# A minibinder for Bacillus anthracis endoribonuclease YbeY

YbeY target sequence: MSLLIDFIDETEEVKEEYVNLIREILGKAAQMEKIEDGAELSVTFVDNERIREINRDYRDKDQPTDVISFAMEEMGEGEMEIVGVEMPRMLGDLIISIPRAKEQAEEYGHSFDRELGFLALHGFLHLLGYDHMTEEDEKEMFGRQKEILEAFGLGR

Starting binder sequence: SPIKLGGPIFLRRAKEFFENSGNIEILDFLLEEYDKAKSLEDHKRVFKLMRKYMAEVQIEKLKEAQ

A model of the two together, with the target as the first chain:
């Protein structure tokens, strides 16, 4: 199973080992969620000021946050597919604040790679349509996150 | 500077597909619409246009193979 992920690092601080970890975590998540090969997304690493601007400008929330996900394709739009026509999925964009991830890793006593992996995975599941509308949806989403992080030794 | 949603993915997809299929006028149109996008809804609209034209080009190719 292969996701196509465009990584953009506006902070110039994210080492390749962390990019590779996220690629592996999201690849596993895509496999578990049965996402077809060739689905695409972007992951952009930013600072707190930048993510606050994006949050304000696109979500009307003038505050920093740790991760934003912008879903570009809705599930169920596969009904527009035509036999013999290939339309790979474009899942959308994840925006992750590196300073916020570092702060949260310290606050929770987690390694930075564990926190970063969690934020990327959390945002990815939101791109797939998991949300917080019901207790059932929330429980399902957190259960999926836990399963995947445990497979990478990043539980707890 | 403003963030452009779907940026690297959109540009790569549009460029590869429409250049390889010989549809440079469609590519120029889509890039123009992308440059005008200023909201999430604008970006979603441009991506839907991209998918619409990709489907139409492929459908025409299928008709030609008949």
């Amino acid at each position: 199973m292969s996701l196509l992920i465009d990584f953009i690092d506006e902070t110039e601080e994210v080492k390749e080992e962390y990019v590779n970890l996220i690629r592996e975590i999201l690849g596993k998540a895509a496999q578990m969620e049965k996402i077809e090969d060739g689905a695409e997304l972007s992951v952009t690493f930013v600072d707190n000021e930048r993510i606050r601007e994006i949050n304000r400008d696109y979500r009307d929330k003038d505050q920093p946050t740790d991760v934003i996900s912008f879903a570009m394709e809705e599930m169920g739009e596969g009904e527009m597919e035509i036999v013999g026509v290939e339309m790979p999925r474009m899942l959308g964009d994840l925006i992750i604040s590196i300073p916020r991830a570092k702060e949260q890793a310290e606050e929770y006593g987690h390694s930075f790679d564990r926190e970063l992996g969690f934020l990327a995975l959390h945002g990815f599941l939101h791109l797939l349509g998991y949300d917080h509308m019901t207790e059932e949806d929330e429980k399902e989403m957190f259960g999926r996150q836990k399963e995947i992080l445990e497979a990478f030794g990043l539980g707890r | 500077s403003p963030i452009k949603l779907g940026g690297p993915i959109f540009l790569r997809r549009a460029k590869e597909f429409f250049e390889n299929s010989g549809n440079i006028e469609i590519l120029d149109f889509l890039l123009e619409e992308y440059d005008k996008a200023k909201s999430l809804e604008d970006h979603k609209r441009v991506f839907k246009l991209m998918r619409k034209y990709m489907a139409e080009v492929q459908i025409e190719k299928l008709k030609e193979a008949q």

All structures and substitution effects described here were computed by structure prediction, not measured.

## 1. Lys44→Gln

Binder Lys44, in helix 3, only grazed target Ala71 and Met72. With glutamine there, predicted binding was about the same, and the starting sequence remained the working design. Gln44 hydrogen-bonded to the Ala71 backbone and rested against Met72, but these contacts brought no evident net benefit.

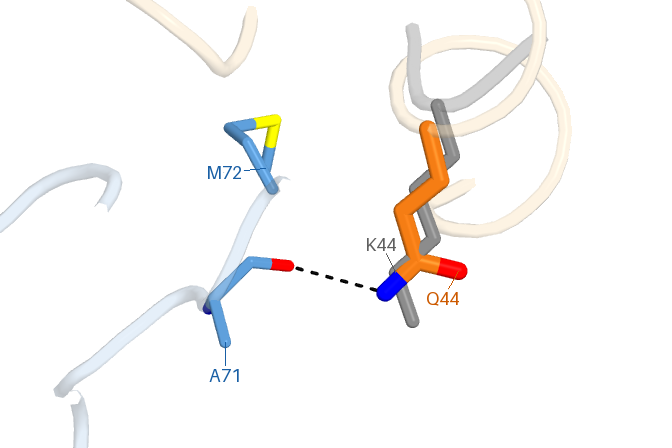
Lys44→Gln beside target Ala71 and Met72, with the old side chain gray, the new one orange and target residues blue. Throughout, dashed lines are the polar contacts of just the one model drawn; the description keeps to bonds found in a majority of the models.

## 2. Ile9→Phe

Binder Ile9, in helix 1, lay against target Glu40, Leu41, Ser42 and Met90. The Phe9 variant seemed, in the model, to bind more strongly and was kept. Its ring retained Glu40 and Met90 and exchanged the other strand contacts for target Pro88. Proline and methionine pair well with aromatic rings, which may explain the gain.

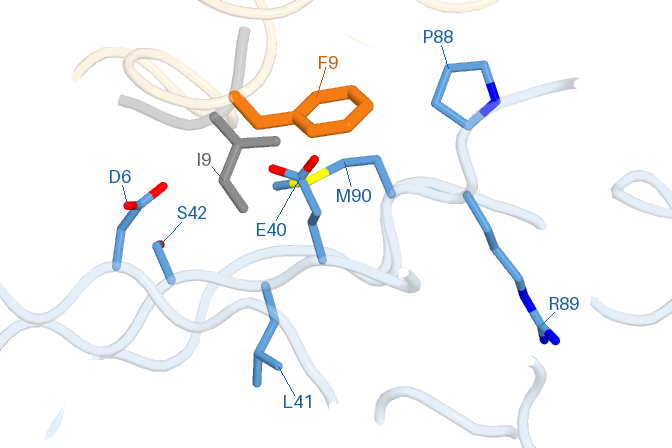
Ile9→Phe among target Glu40, Leu41, Ser42, Pro88 and Met90.

## 3. Ile3→Leu/Phe9→Ile/His43→Tyr

Ile3, in the binder's opening loop, touched target Ile54 and Tyr58. Binder Phe9 met target Glu40, Pro88 and Met90, while His43, in helix 3, met target Tyr58 and Met72. The variant was predicted to bind more avidly and became the working design.

Leu3 bridged target Ile54 and Ile95, keeping its backbone hydrogen bond to Tyr58. Ile9 touched target Glu40 and Leu41, and Tyr43 kept histidine's partners. Better aliphatic packing by Leu3 was a plausible cause, although no substitution was isolated.

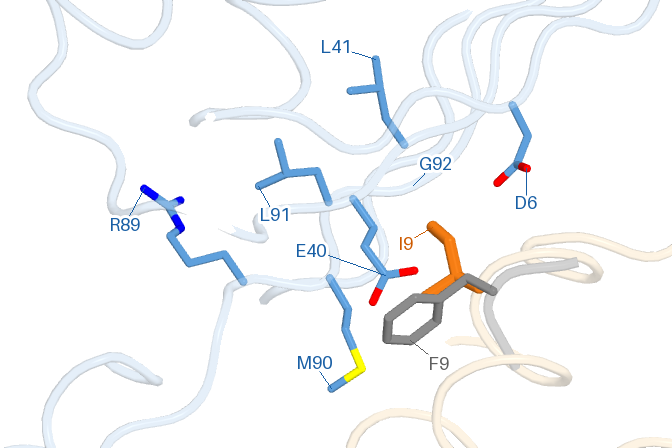
Phe9→Ile near target Glu40, Leu41 and Met90.

## 4. Leu5→Ala/Met50→Leu

Leu5, in the binder's opening loop, nestled among target Tyr58, Phe70 and Met72, and Met50, in helix 3, touched target Met90. Predicted binding was far worse, and both substitutions were discarded. Ala5 contacted target Ile54 and Phe70, Leu50 scarcely reached Met90, and the loop lost its hydrogen bond to Tyr58. Lost hydrophobic packing at either position could have been responsible.

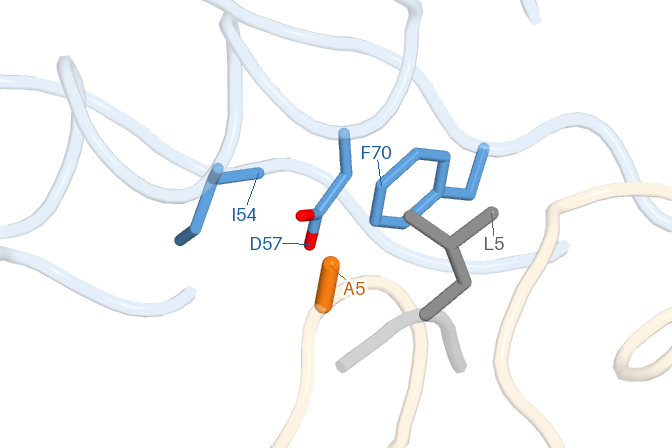
Leu5→Ala near target Ile54, Asp57 and Phe70, with the old binder overlaid on the new pose.

## 5. Ser1→Glu/Tyr43→Ile/Met50→Asn

The binder's terminal Ser1 made a backbone hydrogen bond to target Arg50, Tyr43 touched target Tyr58 and Met72, and Met50 touched target Met90. The modelled variant appeared to bind far less strongly and was dropped. It could not be placed reliably, so damage from losing an aromatic ring or making position 50 polar remained conjecture.

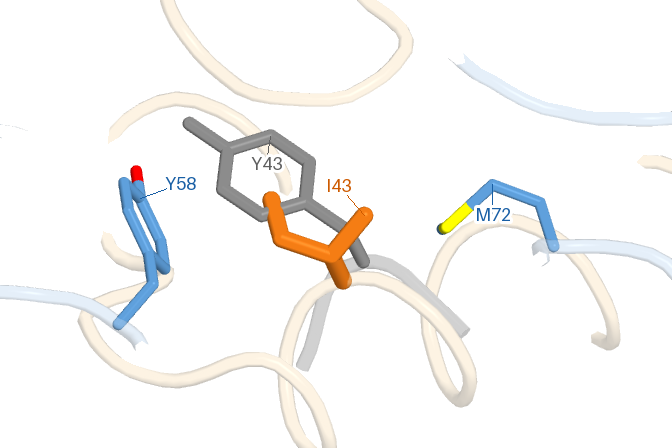
Tyr43→Ile beside target Tyr58 and Met72.

## 6. Glu32→Lys

Binder Glu32, in helix 2, had no lasting target contact. The lysine variant was expected to bind about as well as the working design and was not adopted. Lys32 also stayed clear of the target, probably explaining why charge reversal mattered little.

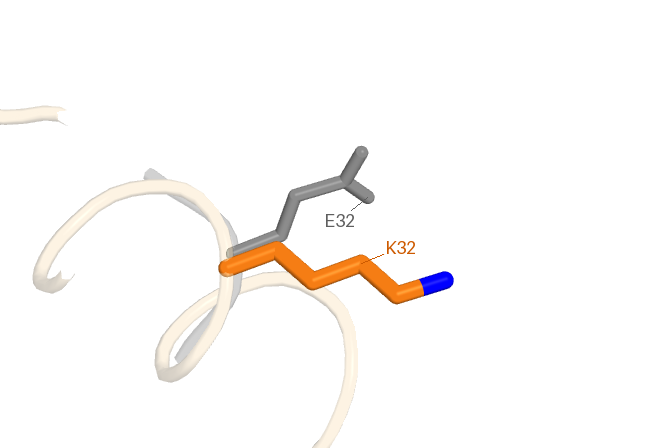
Glu32→Lys, with no target residue near enough to draw.

## 7. Lys4→Val/Ile9→His

Lys4, in the binder's opening loop, brushed target Tyr58, and Ile9 rested on target Glu40 and Leu41. This round's prediction was far worse binding, so the working design stood. No dependable binding geometry emerged. Histidine may have been too polar for a site that accepted isoleucine and phenylalanine, but Val4 could also have contributed.

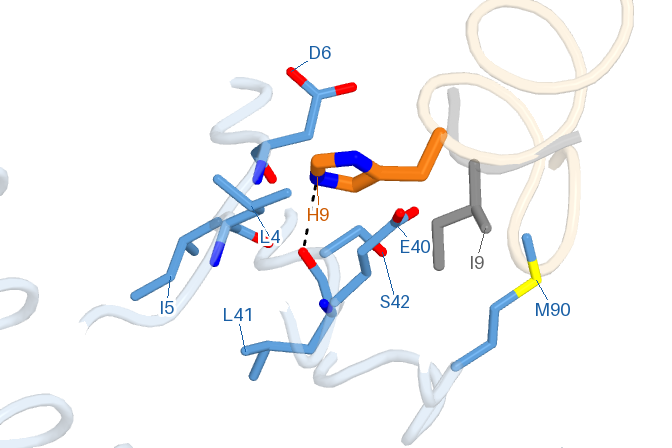
Ile9→His near target Glu40, Leu41, Ser42 and Met90.

## 8. Arg13→Ile/Met50→Ala/Ala55→Asp

Binder Arg13, in helix 1, formed a salt bridge with target Glu40 and touched Pro88 and Met90. In helix 3, Met50 also met target Met90, and Ala55 skimmed target Val85 and Met87. Computed binding seemed far weaker, and the variant was set aside.

Ile13 kept only Pro88, Ala50 lost steady contact, and Asp55 lay against target Ile82. The missing salt bridge, reduced packing and a charge beside a nonpolar residue were all possible causes.

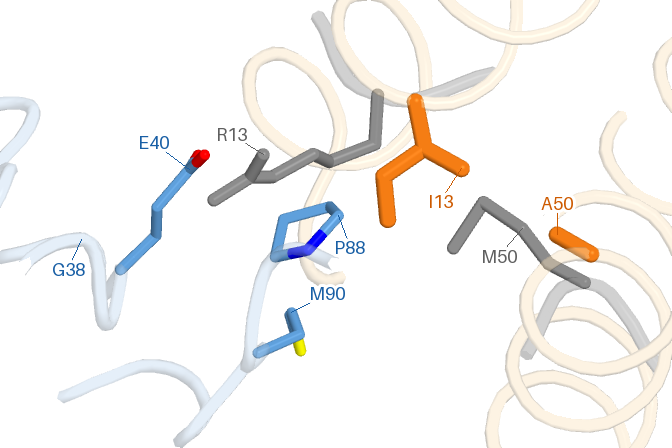
Arg13→Ile/Met50→Ala with target Glu40, Pro88 and Met90.

## 9. Met50→Trp/Arg51→Val

Binder Met50 and its helix 3 neighbor Arg51 both touched target Met90. The arginine also met target Glu73 and hydrogen-bonded to the Met72 backbone. The variant was predicted to bind less avidly and was not kept.

The binder shifted, bringing Trp50 against target Glu77, Met87 and Met90, and Val51 against target Glu77 and Met80. Tryptophan's bulk may have displaced it, or valine may have suited these acidic surroundings poorly.

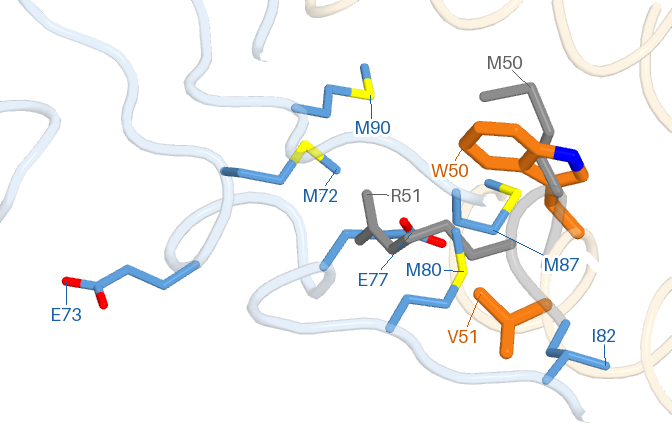
Met50→Trp/Arg51→Val among target Met72, Glu73, Glu77, Met80, Met87 and Met90.

## 10. Arg51→Gln

This round changed only binder Arg51, the partner of target Met72, Glu73 and Met90. Predicted binding came out worse, and arginine stayed. Gln51 touched only target Met87, while binder Arg13 and Met50 lost their contacts with Met90. Arginine's reach and charge, which valine also lacked, probably suited this acidic stretch.

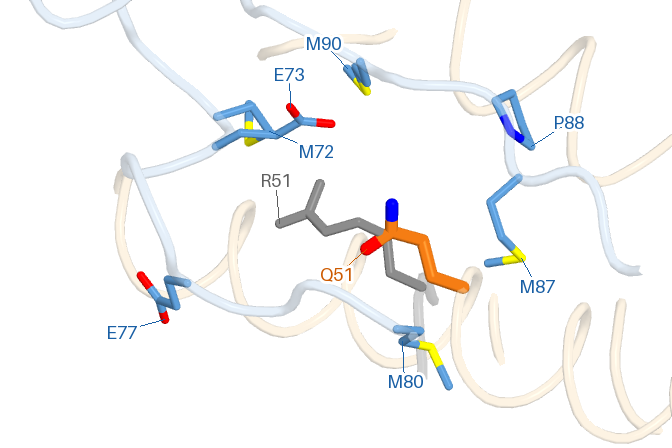
Arg51→Gln near target Met72, Glu73, Met87 and Met90.

## 11. Leu27→Val/Gln58→Lys

Binder Leu27, in helix 2, made no persistent target contact, whereas Gln58, in helix 3, leaned on target Val85. The variant appeared in the prediction to bind more strongly, and both substitutions were carried forward.

Lys58 kept Val85 and hydrogen-bonded to the target's Glu86 backbone, while Val27 remained off the interface. Glutamine had made that bond in the starting design, so the contacts did not clearly explain the gain.

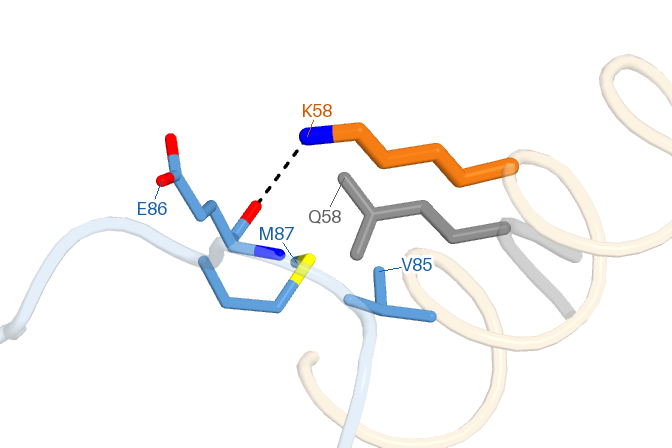
Gln58→Lys beside target Val85, Glu86 and Met87.

## 12. Tyr43→His/Lys58→Gln

Binder Tyr43, against target Tyr58 and Met72, and Lys58, against target Val85 and Glu86, both reverted to their starting residues. The variant was expected to bind about as well as the working design, which was retained.

His43 kept the same partners, and Gln58 preserved both the Val85 contact and the backbone hydrogen bond. Unless opposing effects cancelled, both positions accepted either residue, hinting that Leu3 and Val27 had mattered in the earlier gains.

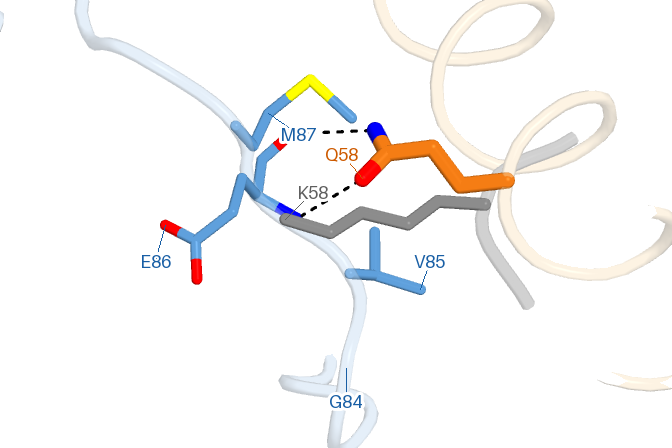
Lys58→Gln beside target Gly84, Val85, Glu86 and Met87.

## 13. Leu40→Tyr/Lys48→His/Arg51→Leu

In the binder's helix 3, Leu40 touched target Phe70, Lys48 had no regular partner, and Arg51 rested on target Met90. Computed binding was far worse, and nothing was kept. The placement was too uncertain to assign contacts. Losing Arg51 fitted the earlier setbacks, although the other substitutions could have added to the cost.

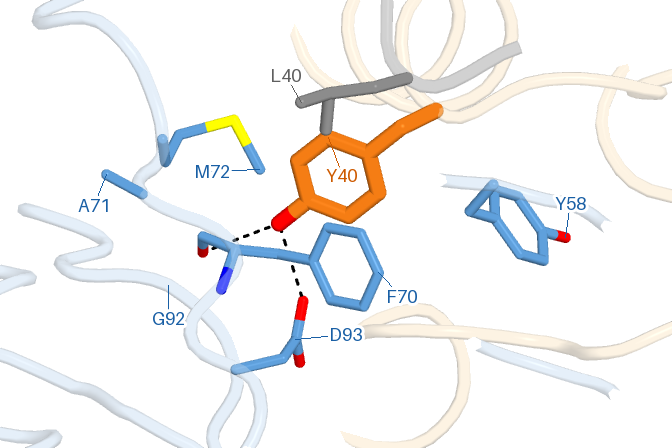
Leu40→Tyr near target Tyr58, Phe70 and Met72.

## 14. Pro8→Tyr

Binder Pro8, near the start of helix 1, sat against target Asp6. The tyrosine variant seemed, as modelled, to bind far less strongly and was rejected. No reliable complex was obtained. A compact proline may have fitted against the target's strand, or shaped the helix start, in a way tyrosine could not.

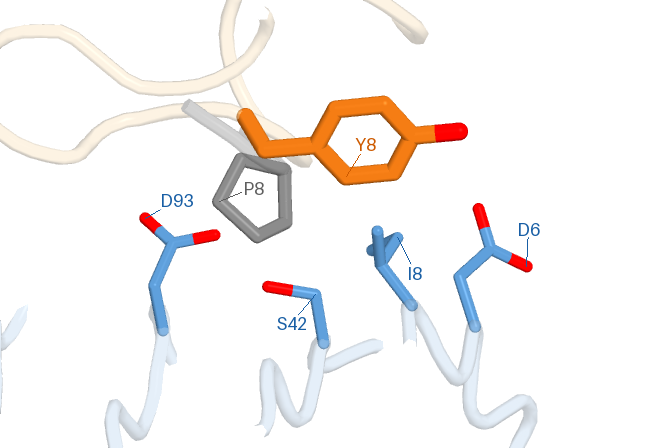
Pro8→Tyr near target Asp6, Ile8, Ser42 and Asp93, with the old binder overlaid on the new pose.

## 15. Arg12→Tyr

Binder Arg12, in helix 1, touched target Leu4 and formed salt bridges with target Asp6 and Glu40. The tyrosine variant was predicted to bind far less avidly, and arginine was retained. The new contacts could not be established, but a neutral ring presumably could not replace a positive charge between carboxylates.

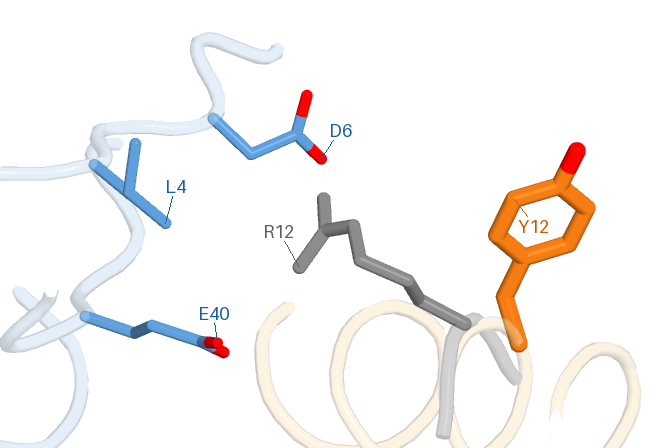
Arg12→Tyr beside target Leu4, Asp6 and Glu40.

## 16. Ala14→Leu

Binder Ala14, in helix 1, had no stable target contact. With leucine, predicted binding was slightly better, and the substitution was kept. Leu14 did not engage the target either, although binder Leu40 gained a contact with target Met72. Any benefit was probably indirect.

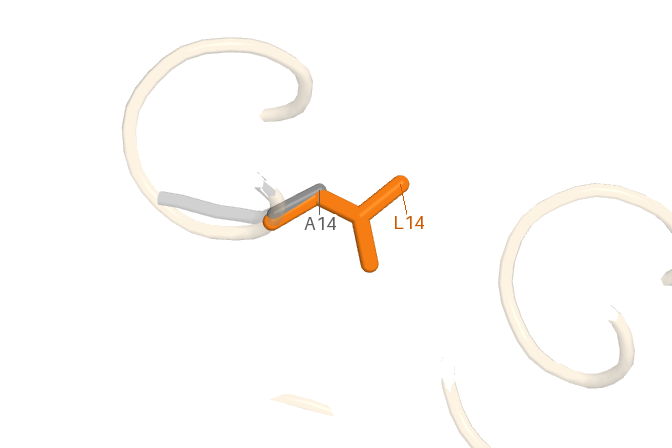
Ala14→Leu, with no target residue near enough to draw.

## What the predictions favored

The best design came from round 16 and carried Ile3→Leu/Ala14→Leu/Leu27→Val/His43→Tyr/Gln58→Lys. Its interface was modelled with confidence, and its predicted binding was far better than the starting design's.

Final binder sequence: SPLKLGGPIFLRRLKEFFENSGNIEIVDFLLEEYDKAKSLEDYKRVFKLMRKYMAEVKIEKLKEAQ

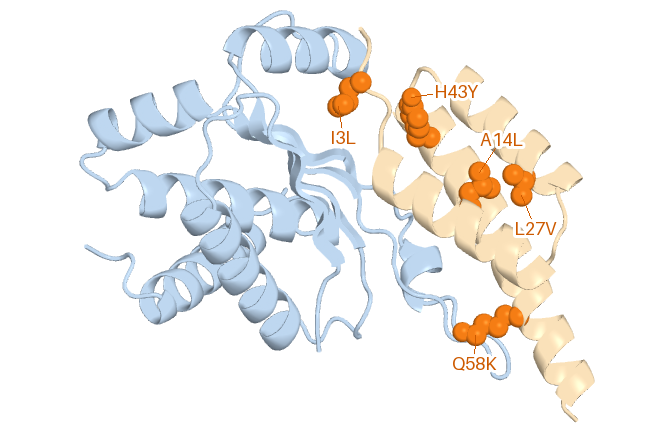
The final complex, with the target pale blue, the binder pale orange and side chains that differ from the start as orange spheres.

The predictions favored a hydrophobic opening loop, with binder Leu3 against target Ile54 and Ile95, and Leu5 against target Tyr58, Phe70 and Met72. In helix 1, single substitutions most clearly supported keeping Pro8 and Arg12, the latter paired with target Asp6 and Glu40. Binder Arg13 also paired with Glu40 but was never changed alone. Position 9 accepted nonpolar residues, and phenylalanine outperformed isoleucine in their only direct comparison, although the final design carried isoleucine.

In helix 3, the favored surface placed binder Leu40, Phe47, Met50 and Met54 over target Phe70, Met72, Met87 and Met90, with arginine at binder position 51. Tyrosine or histidine apparently served at 43, and lysine or glutamine at 58. The predictions argued against tyrosine at 8 or 12 and against replacing Arg51. On the weaker evidence of combined substitutions, they also disfavored shrinking Leu5, placing histidine at 9, and replacing Arg13 or Met50.